The target is an ArsR family transcriptional regulator from the TACK group, possibly a single domain of the protein.

Target sequence: MSSKKSTLKLFKEKIKPKVSEELLKMTREQASMRSKITKALASGPKTIPEIAREIGVDISIVTWYVLTFVRYDVFEPVEQTEDGYWKYRVVGRR

Starting minibinder sequence: QSMYDVYDRFMSEGNLSPEAKKALRELYKFIVENEDAEEFDEDEFMRLVKNALDYMPPEDILEFLFPDQ

Backbone model:
């Protein structure tokens, strides 16, 4: 018996446990971090060091998430401080 | 809906950046090229998934890979 659909099912079955677990873990971790950063930004735009200090998370970790969420169109840069740091805000309340 | 339908939707109607579209296209090509294979390069597959995560959320990747879920 065929065929394309049956074979695609086998491909998915072979990868599904590992990939689903990893992606679901990333979904939970990103949702948690997005919530923390969004709460920090509720009072207005902030730089990455300000966000990191407020939420108590290592600055390198916060940098990765902020820039990733910018790429996801969740946050956006809005102005640059005199020290060269960008302030970020949540992309428009829709 | 099928994975092919989700791919078409993301590439045409989604708000994916050019980088996200490139990453998704590469992942899609890998899957299509290997859909009939008895074995495939799992490390390469995971690399392509992680590359897509740089530009699109994991929930979108899950929807693309497992649209029946």
């Amino acid at each position: 018996m065929s065929s394309k659909k049956s074979t695609l099912k086998l491909f998915k079955e072979k990868i599904k446990p590992k990939v689903s677990e990893e992606l679901l873990k990333m979904t939970r971790e990103q949702a948690s971090m997005r919530s923390k950063i969004t709460k920090a930004l509720a009072s207005g735009p902030k730089t990455i060091p300000e966000i990191a200090r407020e939420i108590g998370v290592d600055i390198s970790i916060v940098t990765w998430y902020v820039l990733t969420f910018v790429r996801y169109d969740v946050f956006e840069p809005v102005e640059q401080t005199e020290d060269g740091y960008w302030k970020y805000r949540v992309v428009g309340r829709r | 809906q099928s994975m092919y339908d989700v791919y078409d939707r993301f590439m045409s109607e989604g708000n994916l950046s050019p980088e996200a579209k490139k990453a998704l296209r590469e992942l899609y090509k890998f899957i299509v090229e290997n859909e009939d294979a008895e074995e495939f390069d799992e490390d390469e597959f995971m690399r392509l998934v992680k590359n897509a995560l740089d530009y699109m959320p994991p929930e979108d990747i899950l929807e693309f890979l497992f649209p029946d879920q």

All structures and binding outcomes described here are computed predictions, and none comes from an experimental measurement.

Where the binder's proline 57 is changed to isoleucine, predicted affinity slips below that of the parent (the best design so far, here the starting sequence). Pro57 lies in the loop before helix 4 and rests against target Tyr72, whereas the candidate cannot be placed on the target with confidence. Isoleucine is also nonpolar, so the loss may reflect a need for the ring's shape or backbone rigidity. The edit is dropped.

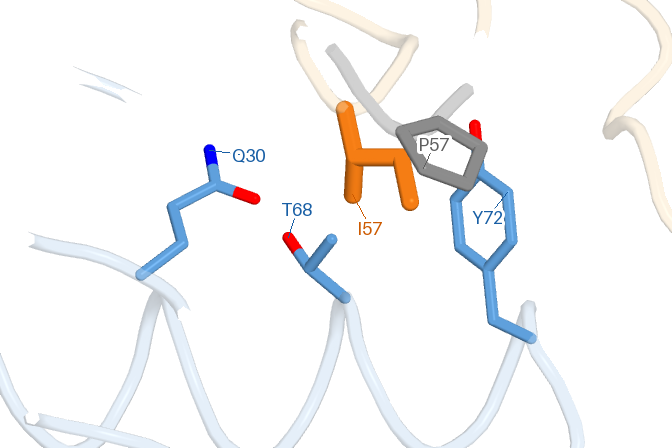
Proline 57 to isoleucine near target Gln30, Thr68 and Tyr72, with the old side chain gray, the new one orange and target residues blue. Here and below, any dashes link polar atoms that lie close in one sampled model; the discussion ignores those that don't recur across predictions.

For the candidate combining asparagine 34 to arginine, tyrosine 55 to methionine and proline 58 to phenylalanine, predicted affinity declines sharply. In the parent, Asn34 has no persistent contact, Tyr55 lies against target Arg71, and Pro58 sits among target Leu23, Met26, Thr27 and Gln30. No reliable binding mode emerges. A phenyl ring could crowd the space that proline fills, but the edits cannot be separated, and none is kept.

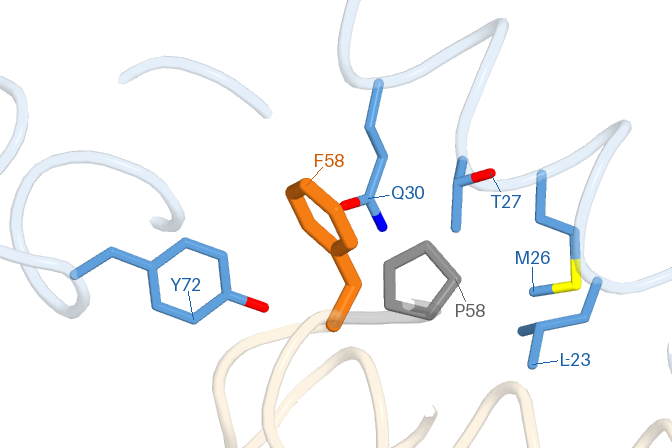
Proline 58 to phenylalanine near target Leu23, Met26, Thr27, Gln30 and Tyr72.

Relative to the parent, changing phenylalanine 30 to leucine, proline 57 to lysine and leucine 65 to glutamine gives a much poorer predicted binder. The parent's Phe30 only grazes target Phe11, its Pro57 meets target Tyr72, and its Leu65 forms a backbone hydrogen bond with target Lys12. The candidate's placement is uncertain. Losing Pro57 is already unfavorable in the isoleucine candidate, although the other edits may contribute here. The parent stands.

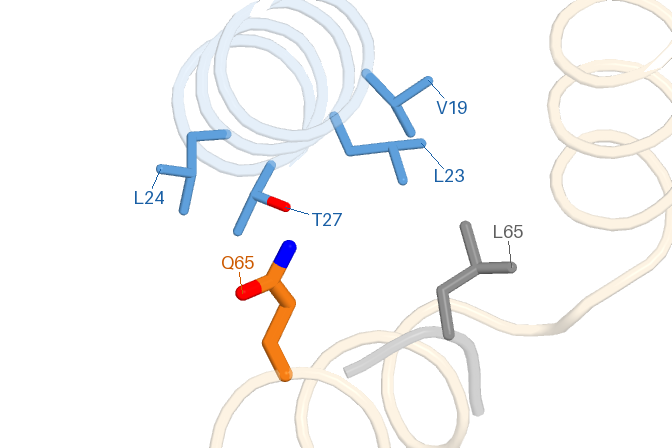
Leucine 65 to glutamine, overlaid on the parent's pose, near target Val19, Leu23, Leu24 and Thr27.

Where phenylalanine 66 is changed to aspartate, modelled affinity climbs. Phe66, in the binder's C-terminal tail, lies against target Lys12 and Lys16, while Asp66 just brushes target Ser20. The binder shifts, so that its Glu59 gains a backbone hydrogen bond with target Thr27 and its Phe45 loses touch with target Ile15. An acidic residue plausibly suits this lysine-rich stretch, but no salt bridge is seen, and the benefit may come from the repositioning. This candidate becomes the parent.

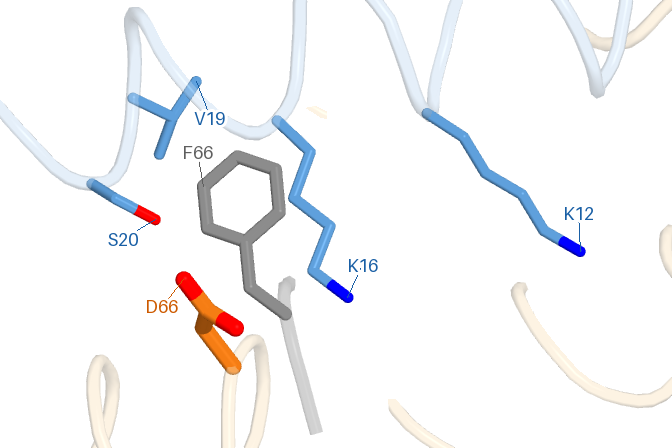
Phenylalanine 66 to aspartate near target Lys12, Lys16, Val19 and Ser20.

For the candidate with glutamate 39 to lysine, aspartate 54 to asparagine and leucine 62 to serine, computed affinity falls steeply. In the parent, Glu39 makes no regular contact, Asp54 has a backbone hydrogen bond with target Arg71, and Leu62 covers target Ser20, Leu23 and Leu24. The candidate finds no dependable pose. Serine would leave the two target leucines less covered, and the other edits remove negative charge opposite a basic target; either effect could matter. All three are discarded.

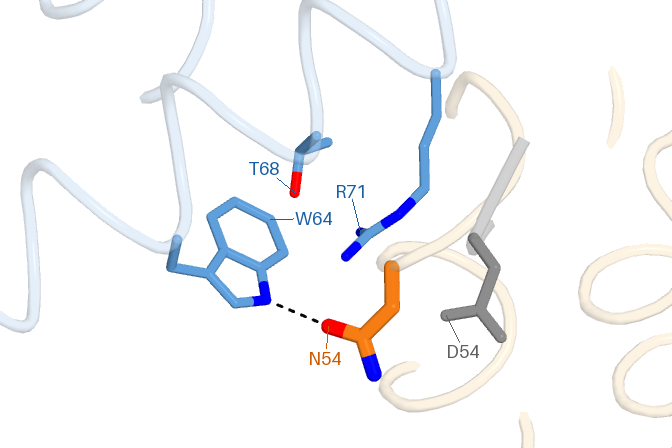
Aspartate 54 to asparagine near target Trp64, Thr68 and Arg71.

Relative to the parent, leucine 53 to tyrosine makes the binder a far weaker predicted partner. Leu53, in helix 3, presses against target Leu23 and Met26 and forms a backbone hydrogen bond with target Tyr72. This edit alone leaves the complex without a credible arrangement, which suggests that a large aromatic ring with a hydroxyl fits poorly in this nonpolar site. Leucine is retained.

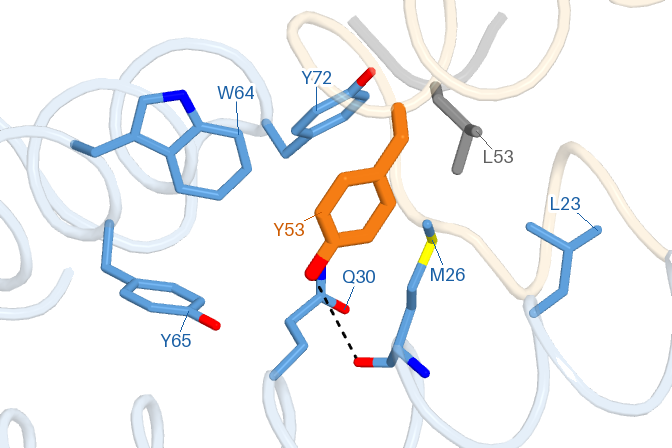
Leucine 53 to tyrosine near target Leu23, Met26, Gln30, Trp64, Tyr65 and Tyr72.

Where leucine 53 is changed to aspartate, predicted affinity drops steeply, and again the binder cannot be reliably placed. Aspartate is branched like leucine but is smaller and charged, and burying it against target Leu23 and Met26 would be costly. Together with the tyrosine result, this implies that the site needs both moderate size and nonpolar character. The parent is unchanged.

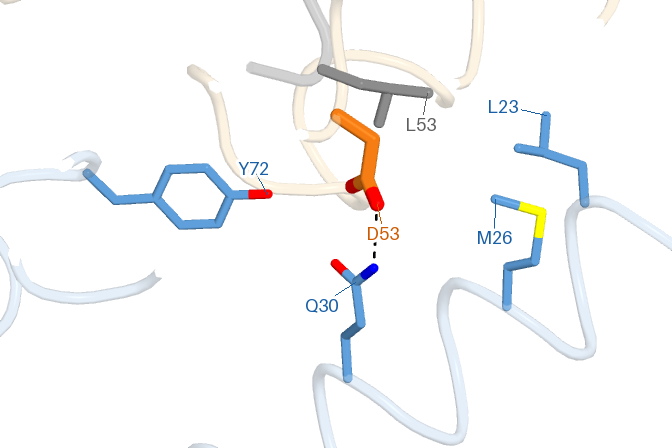
Leucine 53 to aspartate near target Leu23, Met26, Gln30 and Tyr72.

For the candidate carrying glutamate 38 to glutamine, proline 58 to glutamate and leucine 65 to glutamine, modelled affinity declines greatly. The parent's Glu38 skims target Thr7 and Leu8, and its Leu65 now has a backbone hydrogen bond with target Lys16. No trustworthy pose remains. Glutamate at binder position 58 would bring charge into proline's seat beside target Leu23 and Met26, a plausible cause that is not tested alone. The edits are set aside.

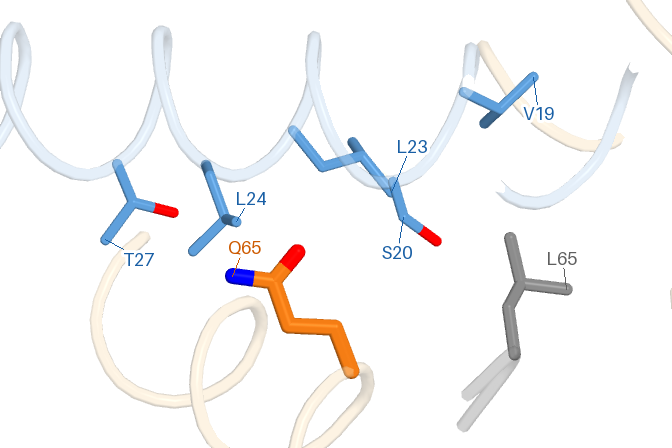
Leucine 65 to glutamine, superposed on the parent's pose, near target Val19, Ser20, Leu23, Leu24 and Thr27.

Relative to the parent, changing phenylalanine 40 to tyrosine, aspartate 43 to valine and proline 58 to isoleucine yields a poorer predicted binder. The ring at binder position 40 keeps target Phe11 but trades Leu8 for Lys14 and Ile15, while position 43 stays clear of the target. Ile58 meets target Thr27 and Gln30, with a backbone hydrogen bond to the latter, but lacks proline's contacts with Leu23 and Met26.

The pose also moves. Binder Phe30 settles against target Phe11, and binder Asn34 and Glu35 gain backbone hydrogen bonds with target Lys14. Meanwhile, binder Met46, Leu53 and Glu59 lose their links to target Val19, Leu23 and Thr27, respectively. The new contacts apparently do not repay the lost nonpolar packing, though no single edit can be blamed. None is carried forward.

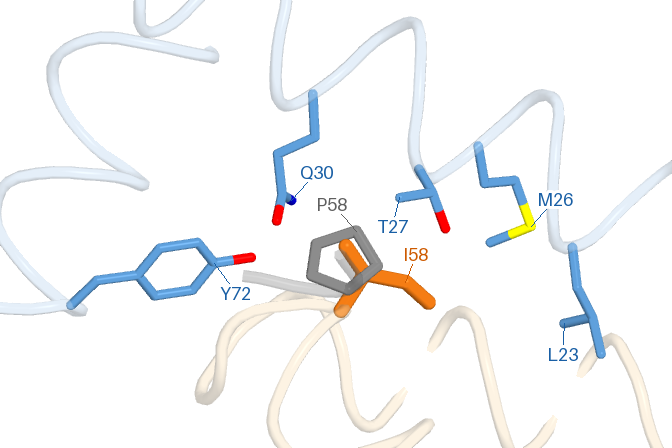
Proline 58 to isoleucine near target Leu23, Met26, Thr27, Gln30 and Tyr72.

Where isoleucine 31 is changed to leucine, computed affinity rises. Neither side chain at this helix 2 position touches the target consistently in this comparison, but binder Phe45 regains its contact with target Ile15. The effect therefore seems indirect: leucine generally favors helices more than isoleucine does and may adjust the binder's own packing. The candidate becomes the parent.

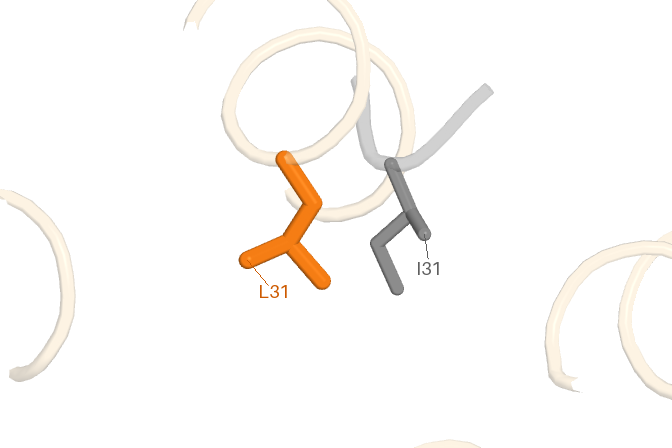
Isoleucine 31 to leucine, with no target residue near enough to be drawn.

For the candidate with leucine 31 to phenylalanine, leucine 53 to methionine and aspartate 54 to glycine, predicted affinity declines severely. The parent's Leu31 has no lasting contact, but its Leu53 and Asp54 hold the end of helix 3 against target Leu23, Met26, Arg71 and Tyr72. The candidate has no well-defined pose. Methionine may fill the sensitive leucine site less snugly, glycine may loosen the helix, and phenylalanine may crowd the binder's core. These possibilities are unresolved, and the parent is kept.

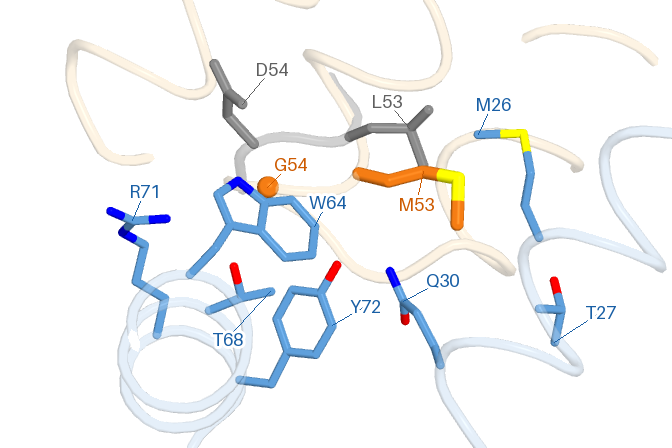
Leucine 53 to methionine and aspartate 54 to glycine near target Met26, Thr27, Gln30, Trp64, Thr68, Arg71 and Tyr72.

Relative to the parent, changing glutamate 13 to serine, asparagine 34 to alanine and glutamate 35 to leucine produces a better predicted binder. Binder position 13 remains away from the target, and Ala34 only grazes target Thr7, giving up the backbone hydrogen bond made by Asn34. Whereas Glu35 lightly touches target Ser6, Thr7 and Leu8, Leu35 fits against Thr7 and Leu8, and binder Glu38 gains a hydrogen bond to Thr7. Better nonpolar coverage of the target's N-terminal helix is a reasonable explanation, but the edits are not tested separately. All three pass into the new parent.

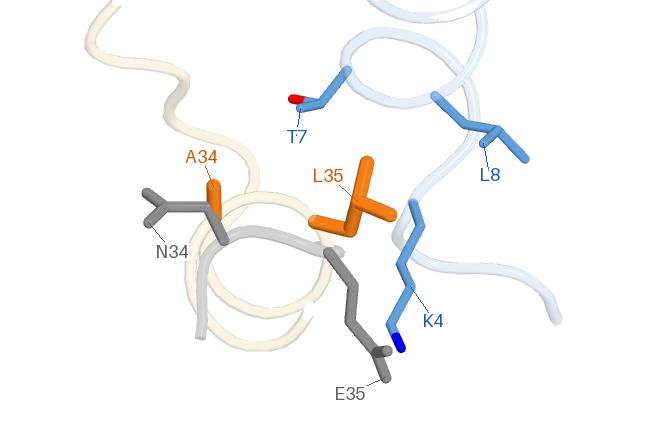
Glutamate 35 to leucine and asparagine 34 to alanine near target Lys4, Thr7 and Leu8.

Where glutamate 39 is changed to aspartate, modelled affinity is essentially preserved. Both versions of this loop residue only skim target Thr7 and both are acidic, so side-chain length seems to matter little here. The parent keeps glutamate.

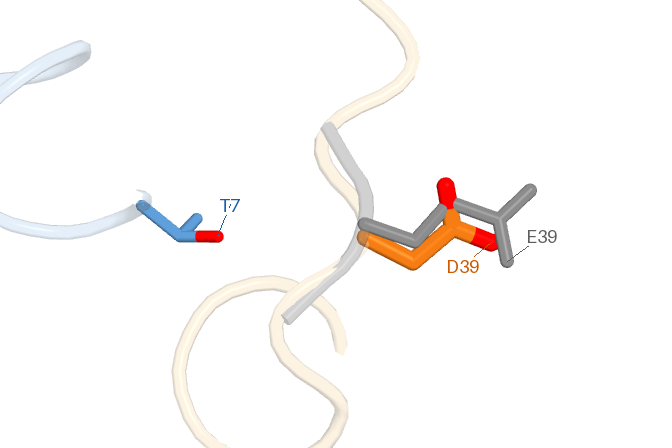
Glutamate 39 to aspartate near target Thr7.

For the candidate combining tyrosine 55 to phenylalanine, proline 57 to leucine and leucine 65 to glutamine, computed affinity falls heavily. In the parent, Tyr55 brushes target Arg71 and Tyr72, Pro57 rests on Tyr72, and Leu65 lightly touches target Phe11, Lys16, Val19 and Leu23. The candidate cannot be positioned with any certainty. The result fits the earlier losses on replacing Pro57, although glutamine at position 65 also recurs in poorly performing candidates and is never tried alone. The edits are dropped.

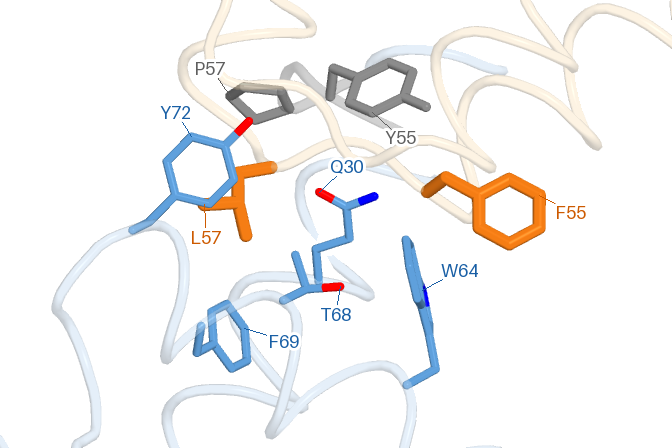
Proline 57 to leucine and tyrosine 55 to phenylalanine near target Gln30, Trp64, Thr68, Phe69 and Tyr72.

Relative to the parent, arginine 25 to lysine gives a roughly equivalent predicted binder. This helix 2 position has no regular target contact with either residue, and the positive charge is conserved, which probably explains the tolerance. Arginine stays.

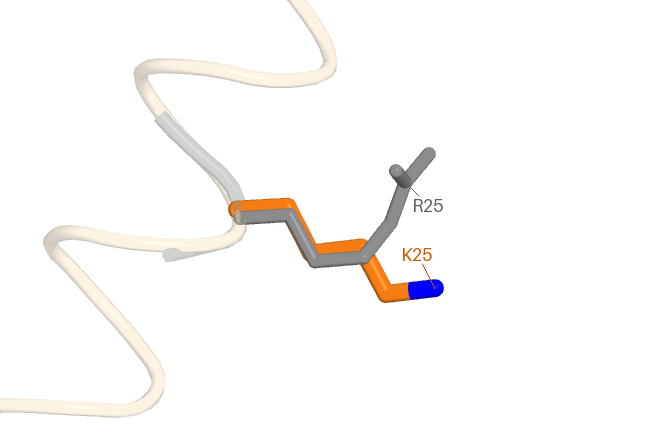
Arginine 25 to lysine, with no target residue close enough to show.

Where asparagine 51 is changed to lysine, predicted affinity is about the same. Although near Leu53 in helix 3, neither residue engages the target consistently, so the added charge presumably points into solvent. The edit is not adopted.

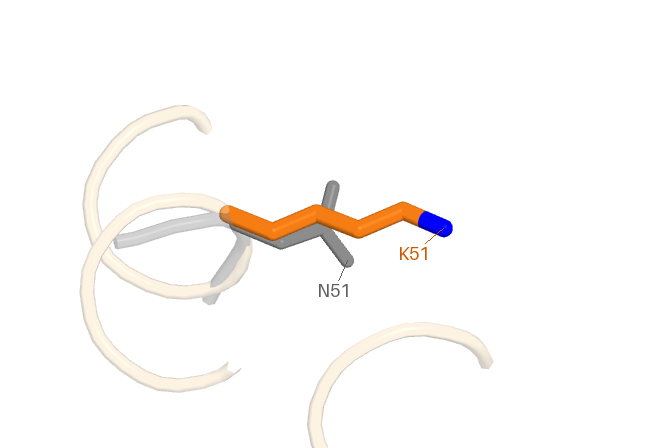
Asparagine 51 to lysine, with no target residue within drawing range.

For the aspartate 54 to glutamine candidate, modelled affinity holds steady. Gln54 makes the same backbone hydrogen bond with target Arg71 as Asp54 does, so a negative charge appears unnecessary here. This also makes lost charge at position 54 an unlikely explanation for the earlier asparagine and glycine candidates. The parent remains.

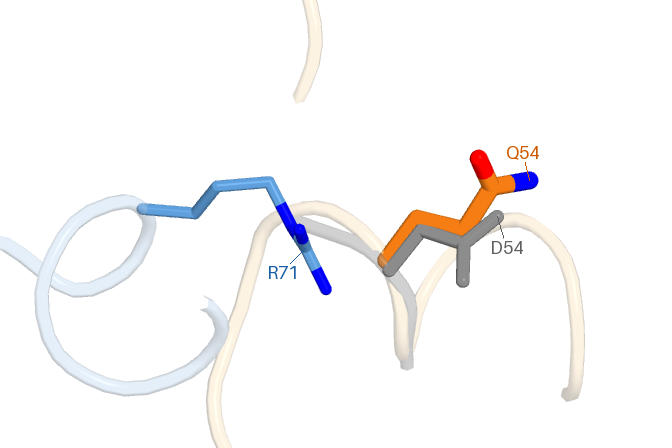
Aspartate 54 to glutamine near target Arg71.

The best design overall carries glutamate 13 to serine, isoleucine 31 to leucine, asparagine 34 to alanine, glutamate 35 to leucine and phenylalanine 66 to aspartate. It is predicted to bind far better than the starting design, with a confidently modelled interface.

Final sequence: QSMYDVYDRFMSSGNLSPEAKKALRELYKFLVEALDAEEFDEDEFMRLVKNALDYMPPEDILEFLDPDQ

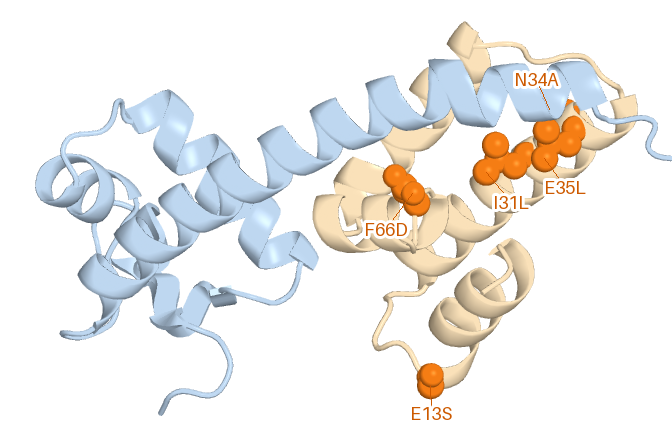
The final complex, with the target pale blue, the binder pale orange and side chains that differ from the start as orange spheres.

The predictions favor a binder that covers the target's exposed helical surface with nonpolar side chains. Binder Leu53, Pro58, Ile61 and Leu62 surround target Leu23, with Leu53 and Pro58 also meeting Met26, while Pro57 rests on target Tyr72. Binder Leu31, Leu35, Phe40, Phe45 and Met46 together cover target Thr7, Leu8, Phe11, Ile15 and Val19. At the margins, the favored arrangement has binder Glu38 hydrogen bonding to the target's N-terminal segment, aspartate rather than phenylalanine at position 66 beside target Lys16, and backbone hydrogen bonds with target Thr27, Arg71 and Tyr72.

The changes tried singly at binder positions 25, 39, 51 and 54 are tolerated without predicted gain. The clearest things to avoid are an aromatic or charged replacement for Leu53 and the loss of Pro57. Replacing Pro58, or putting polar residues at positions 62 and 65, also looks unfavorable, though that evidence comes only from combined edits.